# Interface edits in a nanobody against Acinetobacter TusB/DsrH

The site on the Acinetobacter sulfur relay protein TusB/DsrH poses a mixed chemical problem. Its helices and strands place aromatic and aliphatic side chains beside acidic and basic ones, so a binder must cover nonpolar surface while leaving nearby charges paired or solvated.

Target sequence: MSNHTLYLIQSNYAATAQILEQLAQIYTPVDQIILMGEAVLQLEHSFLQNLPQIYMLENDAELLTQPLPDQVKLVNFADFADLCLGFNRCISMK

Starting nanobody sequence: QVQLVESGGGLVQAGGSLRLSCAASGFTLDVLYNAWFRRAPGKEREFVAYIRVSDGYIEYTDSVKGRFTISRDHAKNTVSLQMNSLRPEDTAVYYCAKLAERGPFLNFYWGQGTRVTVSA

Every structure and every effect on binding described here comes from calculation, with none measured in the laboratory. Residues are numbered sequentially along each chain, without an antibody numbering scheme. Each mutant is built on the best design so far, the incumbent, and compared with it.

## D30E/P104I

Binder Asp30 in CDR1 has no stable contact with the target, and Pro104 in CDR3 only grazes target Ile91. Predicted affinity rises sharply, and this mutant becomes the incumbent.

Ile104 rests against target Ile91 and forms a backbone hydrogen bond with target Ser92, while Glu30 just reaches target Lys94. A closer fit along the target strand may explain the gain, although neither edit is isolated.

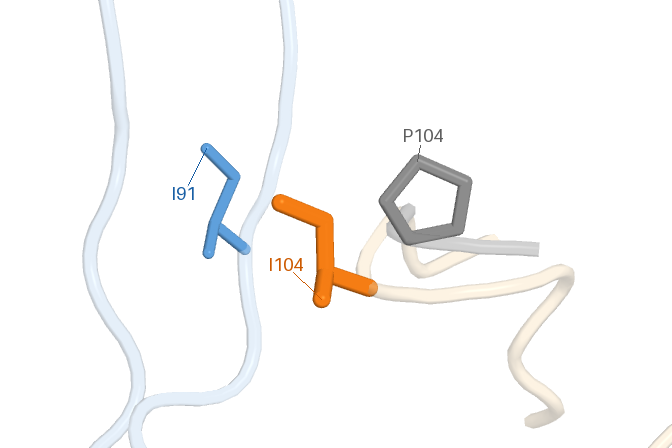
P104I beside target Ile91, with the old side chain gray, the new one orange and the target blue. These views use one predicted model apiece and draw its polar contacts as dashes; the text goes by what most predictions agree on, which may be fewer bonds.

## E101A/F108D

In CDR3, Glu101 forms a salt bridge with target Lys94, and Phe108 lies against the target's helical Phe77, Phe80, Ala81 and Cys84. The mutant scores far below the incumbent.

No reliable pose emerges. A carboxylate on that nonpolar helix face is probably costly, but the simultaneous removal of the glutamate may contribute.

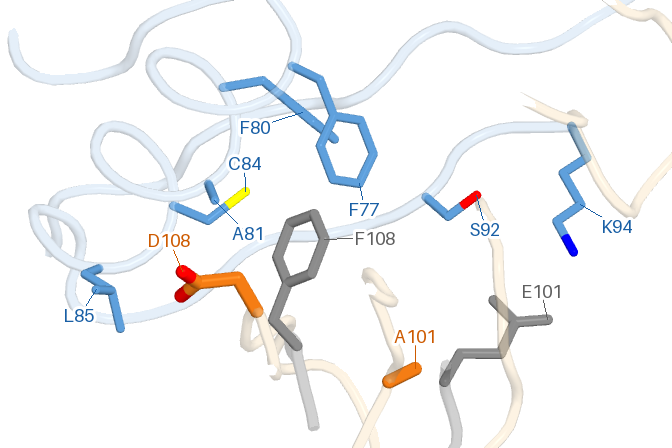
E101A/F108D with target Phe77, Phe80, Ala81, Cys84 and Lys94.

## A35T/E59D

Ala35 in CDR1 touches target Phe77, and Glu59 in CDR2 touches target Asn59. Computed binding goes down.

Both replacements keep those partners, but framework Trp110 loses target Ala81. A branched side chain at 35 or a shorter one at 59 may shift how the nanobody sits.

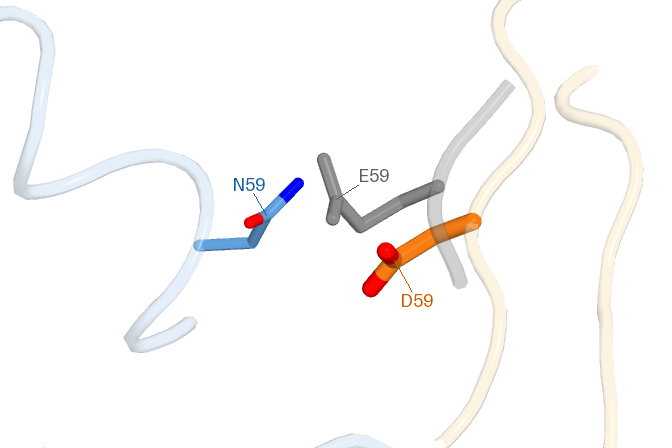
E59D next to target Asn59.

## A35S/E101Q

These edits add a hydroxyl to Ala35, beside target Phe77, and neutralize Glu101, the partner of target Lys94. The pair is disfavored by the calculation.

Ser35 still meets target Phe77, and Gln101 trades the salt bridge for a hydrogen bond to target Ser92. Either polarity beside the ring or the lost charge pair could be responsible in this background.

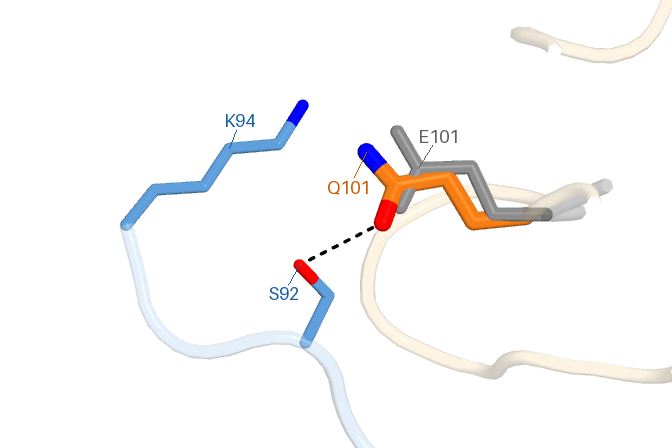
E101Q with target Ser92 and Lys94.

## E101L/F105Y

Glu101 pairs with target Lys94, while Phe105, also in CDR3, lies over the target's strand residues Arg89 and Ile91. Predicted affinity falls steeply.

Leu101 contacts target Ser92, and Tyr105 keeps the phenylalanine's partners. The salt bridge is gone, but the contacts do not readily explain so large a drop.

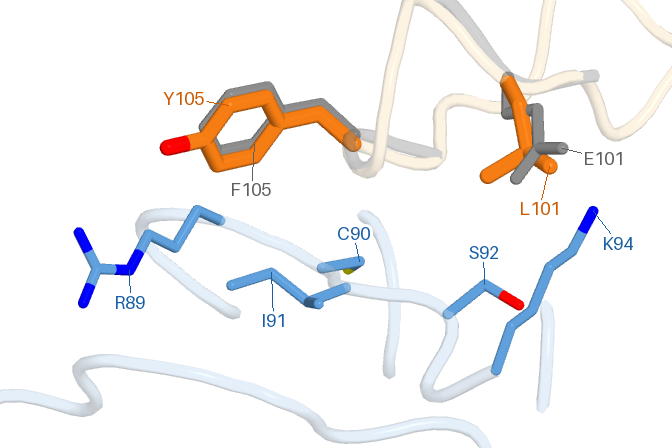
E101L/F105Y near target Arg89, Ile91, Ser92 and Lys94.

## Y50W/R52T

In CDR2, Tyr50 sits against target Phe77, and Arg52 makes a salt bridge with target Asp60. The calculation strongly disfavors the mutant.

Its placement on the target is uncertain. Crowding by the larger indole and loss of the charge pair are both plausible causes.

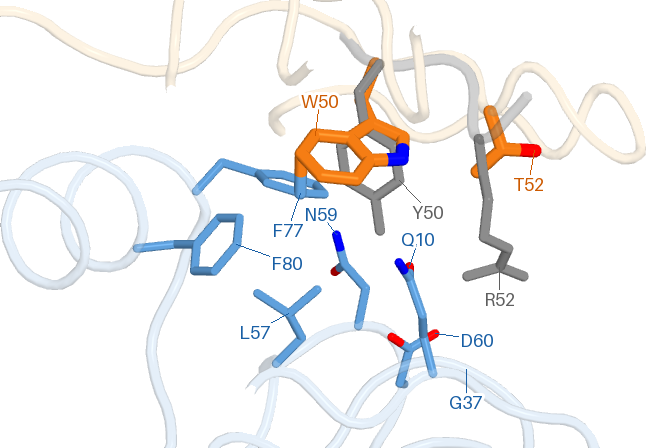
Y50W/R52T among target Leu57, Asn59, Asp60 and Phe77.

## A35F/F105V

This mutant enlarges Ala35, next to target Phe77, and shrinks Phe105, which covers target Arg89 and Ile91. Computed binding goes down by a wide margin.

The model yields no dependable complex. There may be too little room for a ring at 35, or valine may cover the strand poorly.

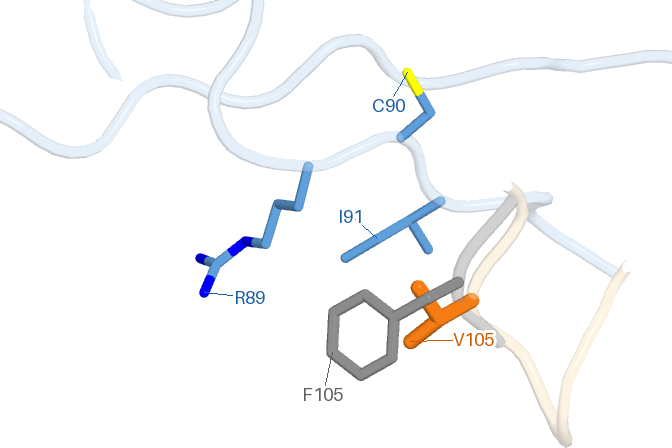
F105V beside target Arg89, Cys90 and Ile91.

## A35N/Y50V

Binder Ala35 and Tyr50 both contact target Phe77. With both replaced, the design scores far below the incumbent.

Val50 still reaches that ring, but Asn35 has no stable partner, and framework Phe37 loses target Phe77 and Ala78. Binder Tyr33 exchanges packing on target Gln10 for Phe80, and binder Tyr57 picks up target Asn59 and Phe77. This rearrangement apparently fails to make up for the original fit.

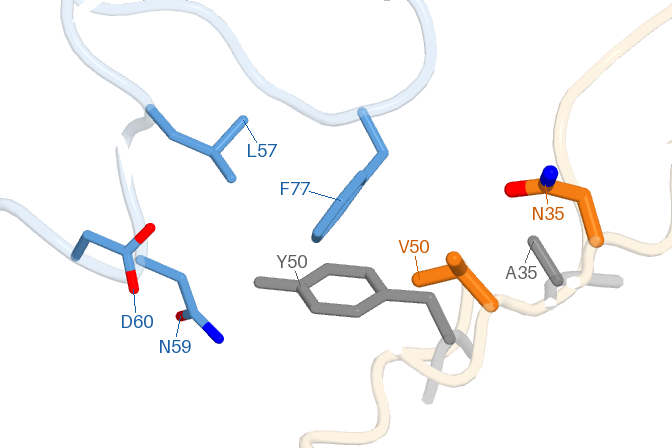
A35N/Y50V with target Leu57, Asn59, Asp60 and Phe77.

## Y57L

Binder Tyr57 in CDR2 makes only glancing contact with target Asp60. Predicted affinity rises, and Y57L is carried forward.

The leucine is just as marginal a neighbor of target Asp60. The gain belongs to this edit, but the contacts leave it unexplained.

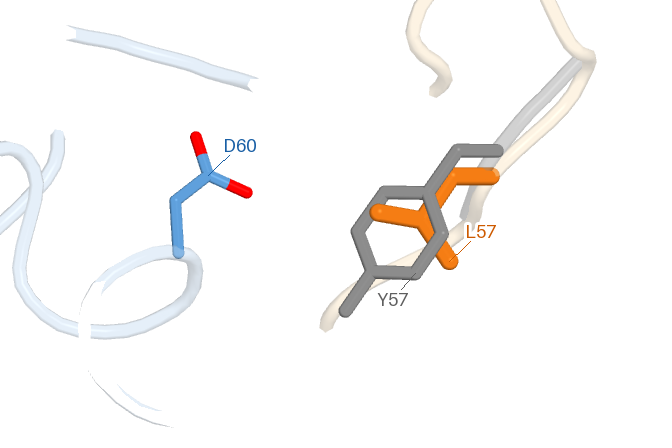
Y57L near target Asp60.

## L57N/L106F

Binder Leu57 grazes target Asp60. Leu106 in CDR3 contacts target Leu8, Cys90, Ile91 and Ser92, with a backbone hydrogen bond to Cys90. The mutant scores above the incumbent and replaces it.

Asn57 has no persistent contact. Phe106 retains the leucine's interactions and extends to target Leu6, Phe80 and Cys84. Elsewhere, binder Tyr50 gains target Leu57, and Glu101 adds a hydrogen bond to target Ser92. Better filling of the nonpolar space between strands and helix is a likely reason, though L57N may also contribute.

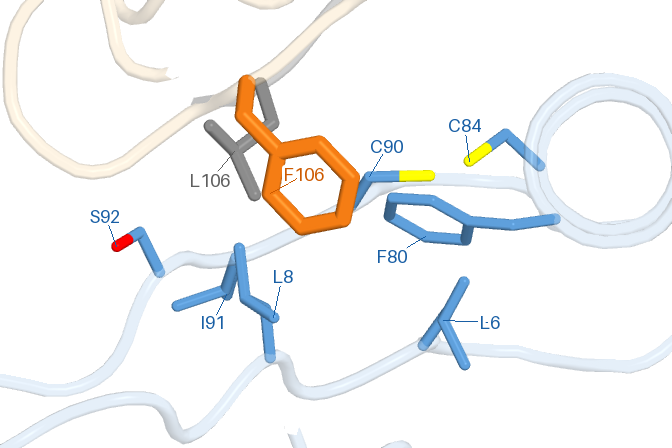
L106F among target Leu6, Leu8, Phe80, Cys84, Cys90, Ile91 and Ser92.

## E59H/E101Y

Binder Glu59 hydrogen-bonds to target Asn59, and Glu101 now engages both target Ser92 and Lys94. Predicted affinity falls.

His59 preserves its hydrogen bond, whereas Tyr101 merely lies against its two partners. Binder Tyr33 gains packing on target Gln10 and Tyr50 a hydrogen bond to target Asn59, which apparently do not offset exchanging two acids for rings.

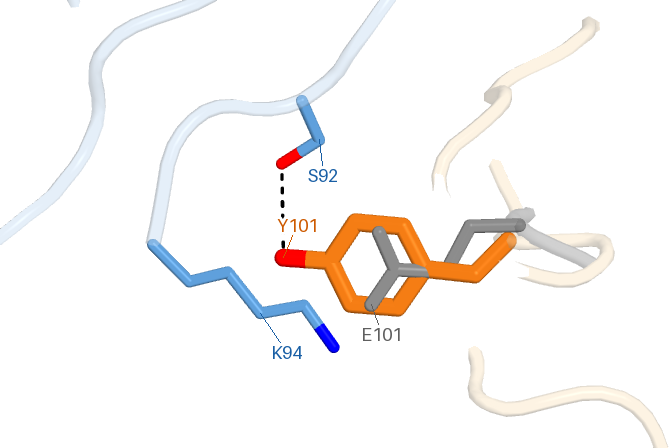
E101Y beside target Ser92 and Lys94.

## E101L/F106V

The edits replace Glu101, bonded to target Ser92 and Lys94, and Phe106, lodged between the target's strands and helix. Computed binding goes down.

Leu101 scarcely reaches its neighbors. Val106 keeps the backbone bond but loses target Leu6, Phe80, Cys84 and Ile91, and binder Tyr33 loses its hydrogen bond to target Gln10. An underfilled pocket is a reasonable inference.

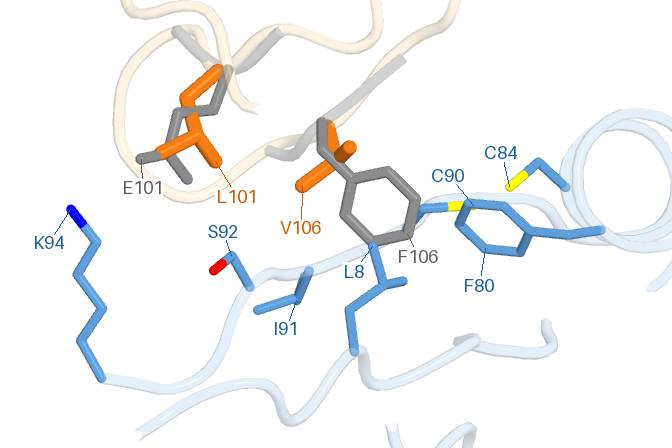
E101L/F106V with target Leu8, Phe80, Cys84, Cys90, Ser92 and Lys94.

## E101L/I104P

Here the loss of Glu101, partner of target Ser92 and Lys94, accompanies a return to proline at Ile104, which touches target Ile91 and bonds to the Ser92 backbone. Predicted affinity is essentially unchanged, and the incumbent stays.

Leu101 again makes only faint contact. Pro104 gives up target Ile91 but keeps the backbone bond. Neither the salt bridge nor the isoleucine side chain appears essential in this background.

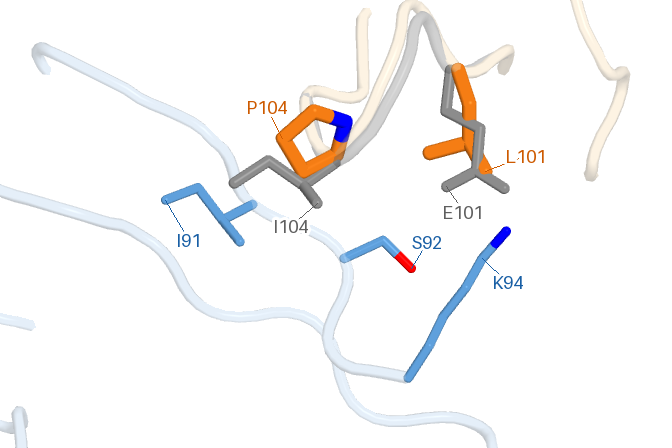
E101L/I104P near target Ile91, Ser92 and Lys94.

## R52Y/L99I

Arg52 pairs with target Asp60, and Leu99 in CDR3 contacts target Phe80. The combination is heavily disfavored by the calculation.

No trustworthy pose results. As with Y50W/R52T, the missing arginine is a suspect, but altered branching at 99 could also disturb packing.

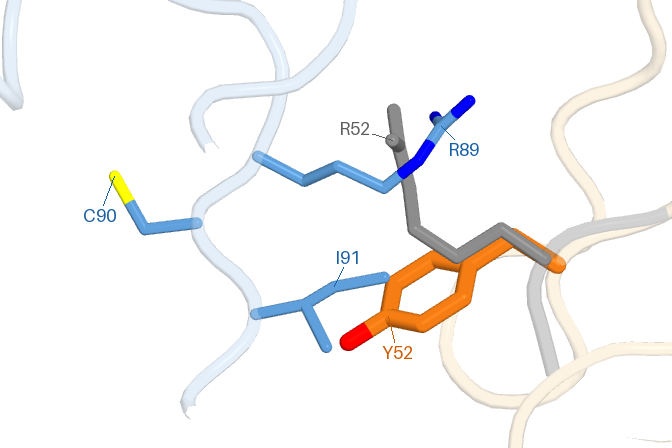
R52Y, with the old binder overlaid on the new pose, and target Arg89, Cys90 and Ile91.

## L32Q/A35F

In CDR1, Leu32 skims target Leu8, Gln10 and Ser92, while Ala35 meets target Phe77. The mutant scores far below the incumbent.

Gln32 brushes only target Gln10. Phe35 contacts target Phe77, but binder Phe108 loses that ring, Tyr50 loses target Leu57, and Glu59 loses its hydrogen bond to target Asn59. The pattern suggests that bulk at 35 displaces neighbors, although L32Q cannot be excluded.

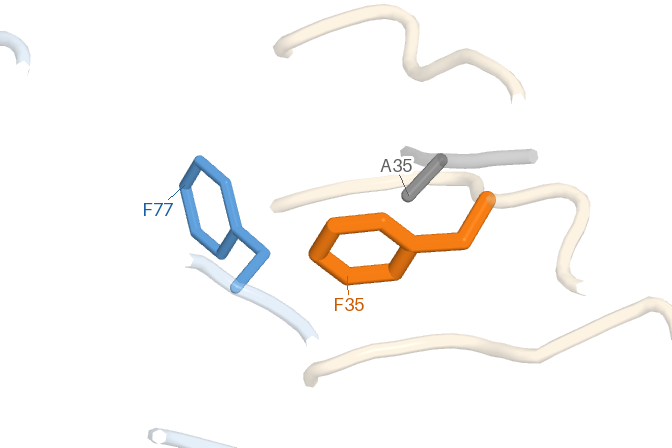
A35F against target Phe77.

## Y33N/E101Y

Tyr33 in CDR1 hydrogen-bonds to target Gln10 and rests on target Met36 and Phe77, while Glu101 holds target Ser92 and Lys94. Computed binding goes down sharply.

The complex cannot be modelled with confidence. Because E59H/E101Y retains a pose, losing the Tyr33 ring may be the more damaging change.

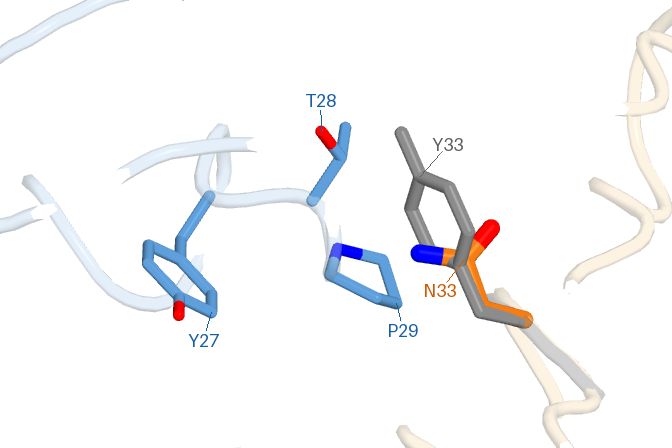
Y33N, with the old binder overlaid on the new pose, and target Tyr27, Thr28 and Pro29.

## Y33F/F108V

This pair removes the hydroxyl of Tyr33, the partner of target Gln10, and the ring of Phe108, which spans target Phe77, Phe80, Ala81 and Cys84. Predicted affinity falls greatly.

Phe33 keeps target Met36 and Phe77 without the hydrogen bond. Val108 reaches only target Ala81, which binder Trp110 no longer touches. Both the lost bond and thinner coverage of the helix may count.

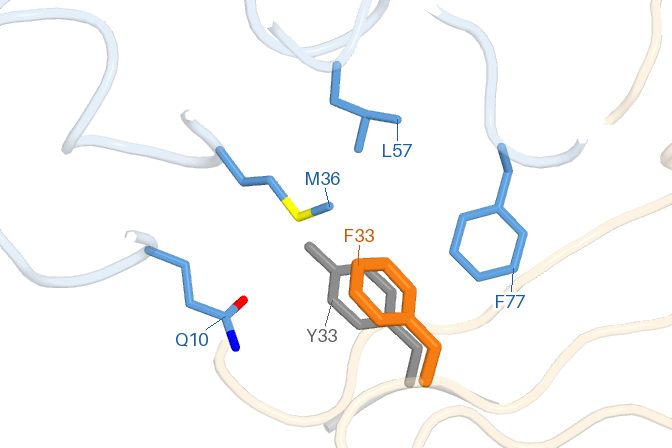
Y33F with target Gln10, Met36, Leu57 and Phe77.

## F105Y

A hydroxyl is added to Phe105, over target Arg89 and Ile91. The mutant scores about level with the incumbent, which is retained.

Tyr105 keeps both contacts, and binder Glu101 adds packing against target Ser92. Either ring seems to suit this surface.

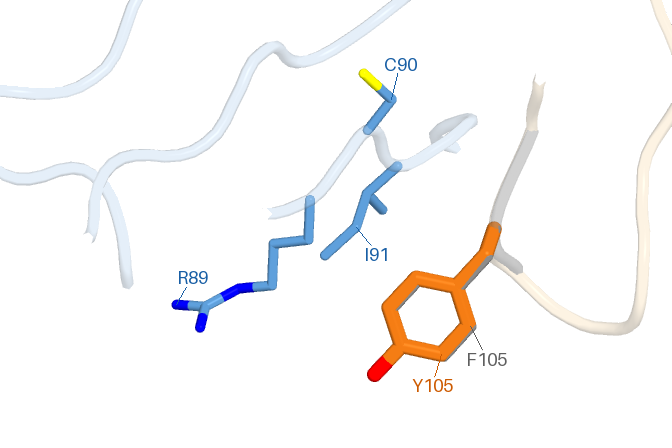
F105Y beside target Arg89, Cys90 and Ile91.

## E101L/F105Y with Asn57 and Phe106

The earlier pair recurs on the present incumbent, where Glu101 bonds to target Ser92 and Lys94, and Phe105 covers target Arg89 and Ile91. Computed binding holds roughly steady, and the edits are not adopted.

Tyr105 preserves its contacts, and Leu101 hardly meets the target. The same pair is strongly disfavored before positions 57 and 106 change, so the added packing of Phe106 may reduce reliance on the salt bridge.

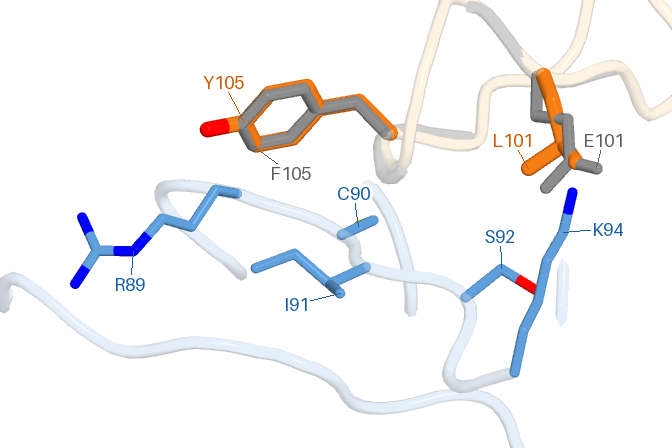
E101L/F105Y with target Arg89, Ile91, Ser92 and Lys94.

## The design carrying D30E/Y57N/P104I/L106F

The best design overall is the incumbent established by L57N/L106F. It scores far above the start, and its interface is predicted with confidence.

Final nanobody sequence: QVQLVESGGGLVQAGGSLRLSCAASGFTLEVLYNAWFRRAPGKEREFVAYIRVSDGNIEYTDSVKGRFTISRDHAKNTVSLQMNSLRPEDTAVYYCAKLAERGIFFNFYWGQGTRVTVSA

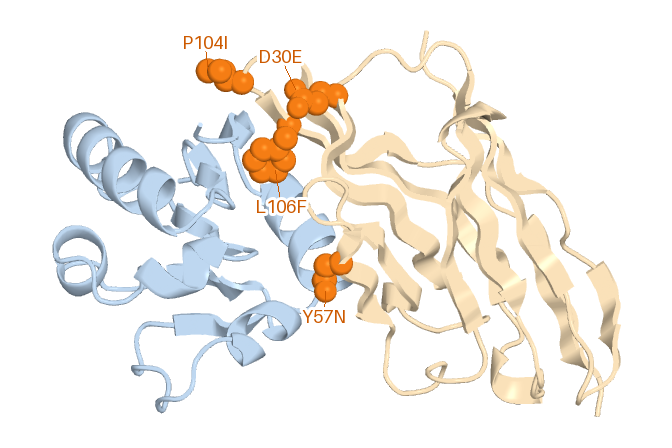
The whole final complex, with the target pale blue, the binder pale orange and side chains that differ from the start as orange spheres.

## What this target wants from a binder

The predictions favor an aromatic enclosure of target Phe77 by binder Tyr33, Phe37, Phe47, Tyr50 and Phe108, with a small alanine at 35. Binder Leu99 and Trp110 extend coverage along the same helix. In CDR3, the favored designs make backbone bonds to target Cys90 and Ser92, fill the space beside the strand with phenylalanine at 106, and carry phenylalanine or tyrosine at 105.

Around this core, the favored design pairs binder Arg52 with target Asp60 and Arg45 with target Asp82, and hydrogen-bonds Tyr33 to target Gln10 and Glu59 to target Asn59. Glutamate is the safer choice at binder position 101, though leucine is tolerated once Asn57 and Phe106 are present. At binder position 57, the calculation prefers something smaller than tyrosine.

The predictions disfavor mutants that enlarge Ala35, remove Arg52, or put small or charged side chains in place of the binder's interface rings. These cautions all come from paired edits, so they apply more firmly to the combinations than to any single residue.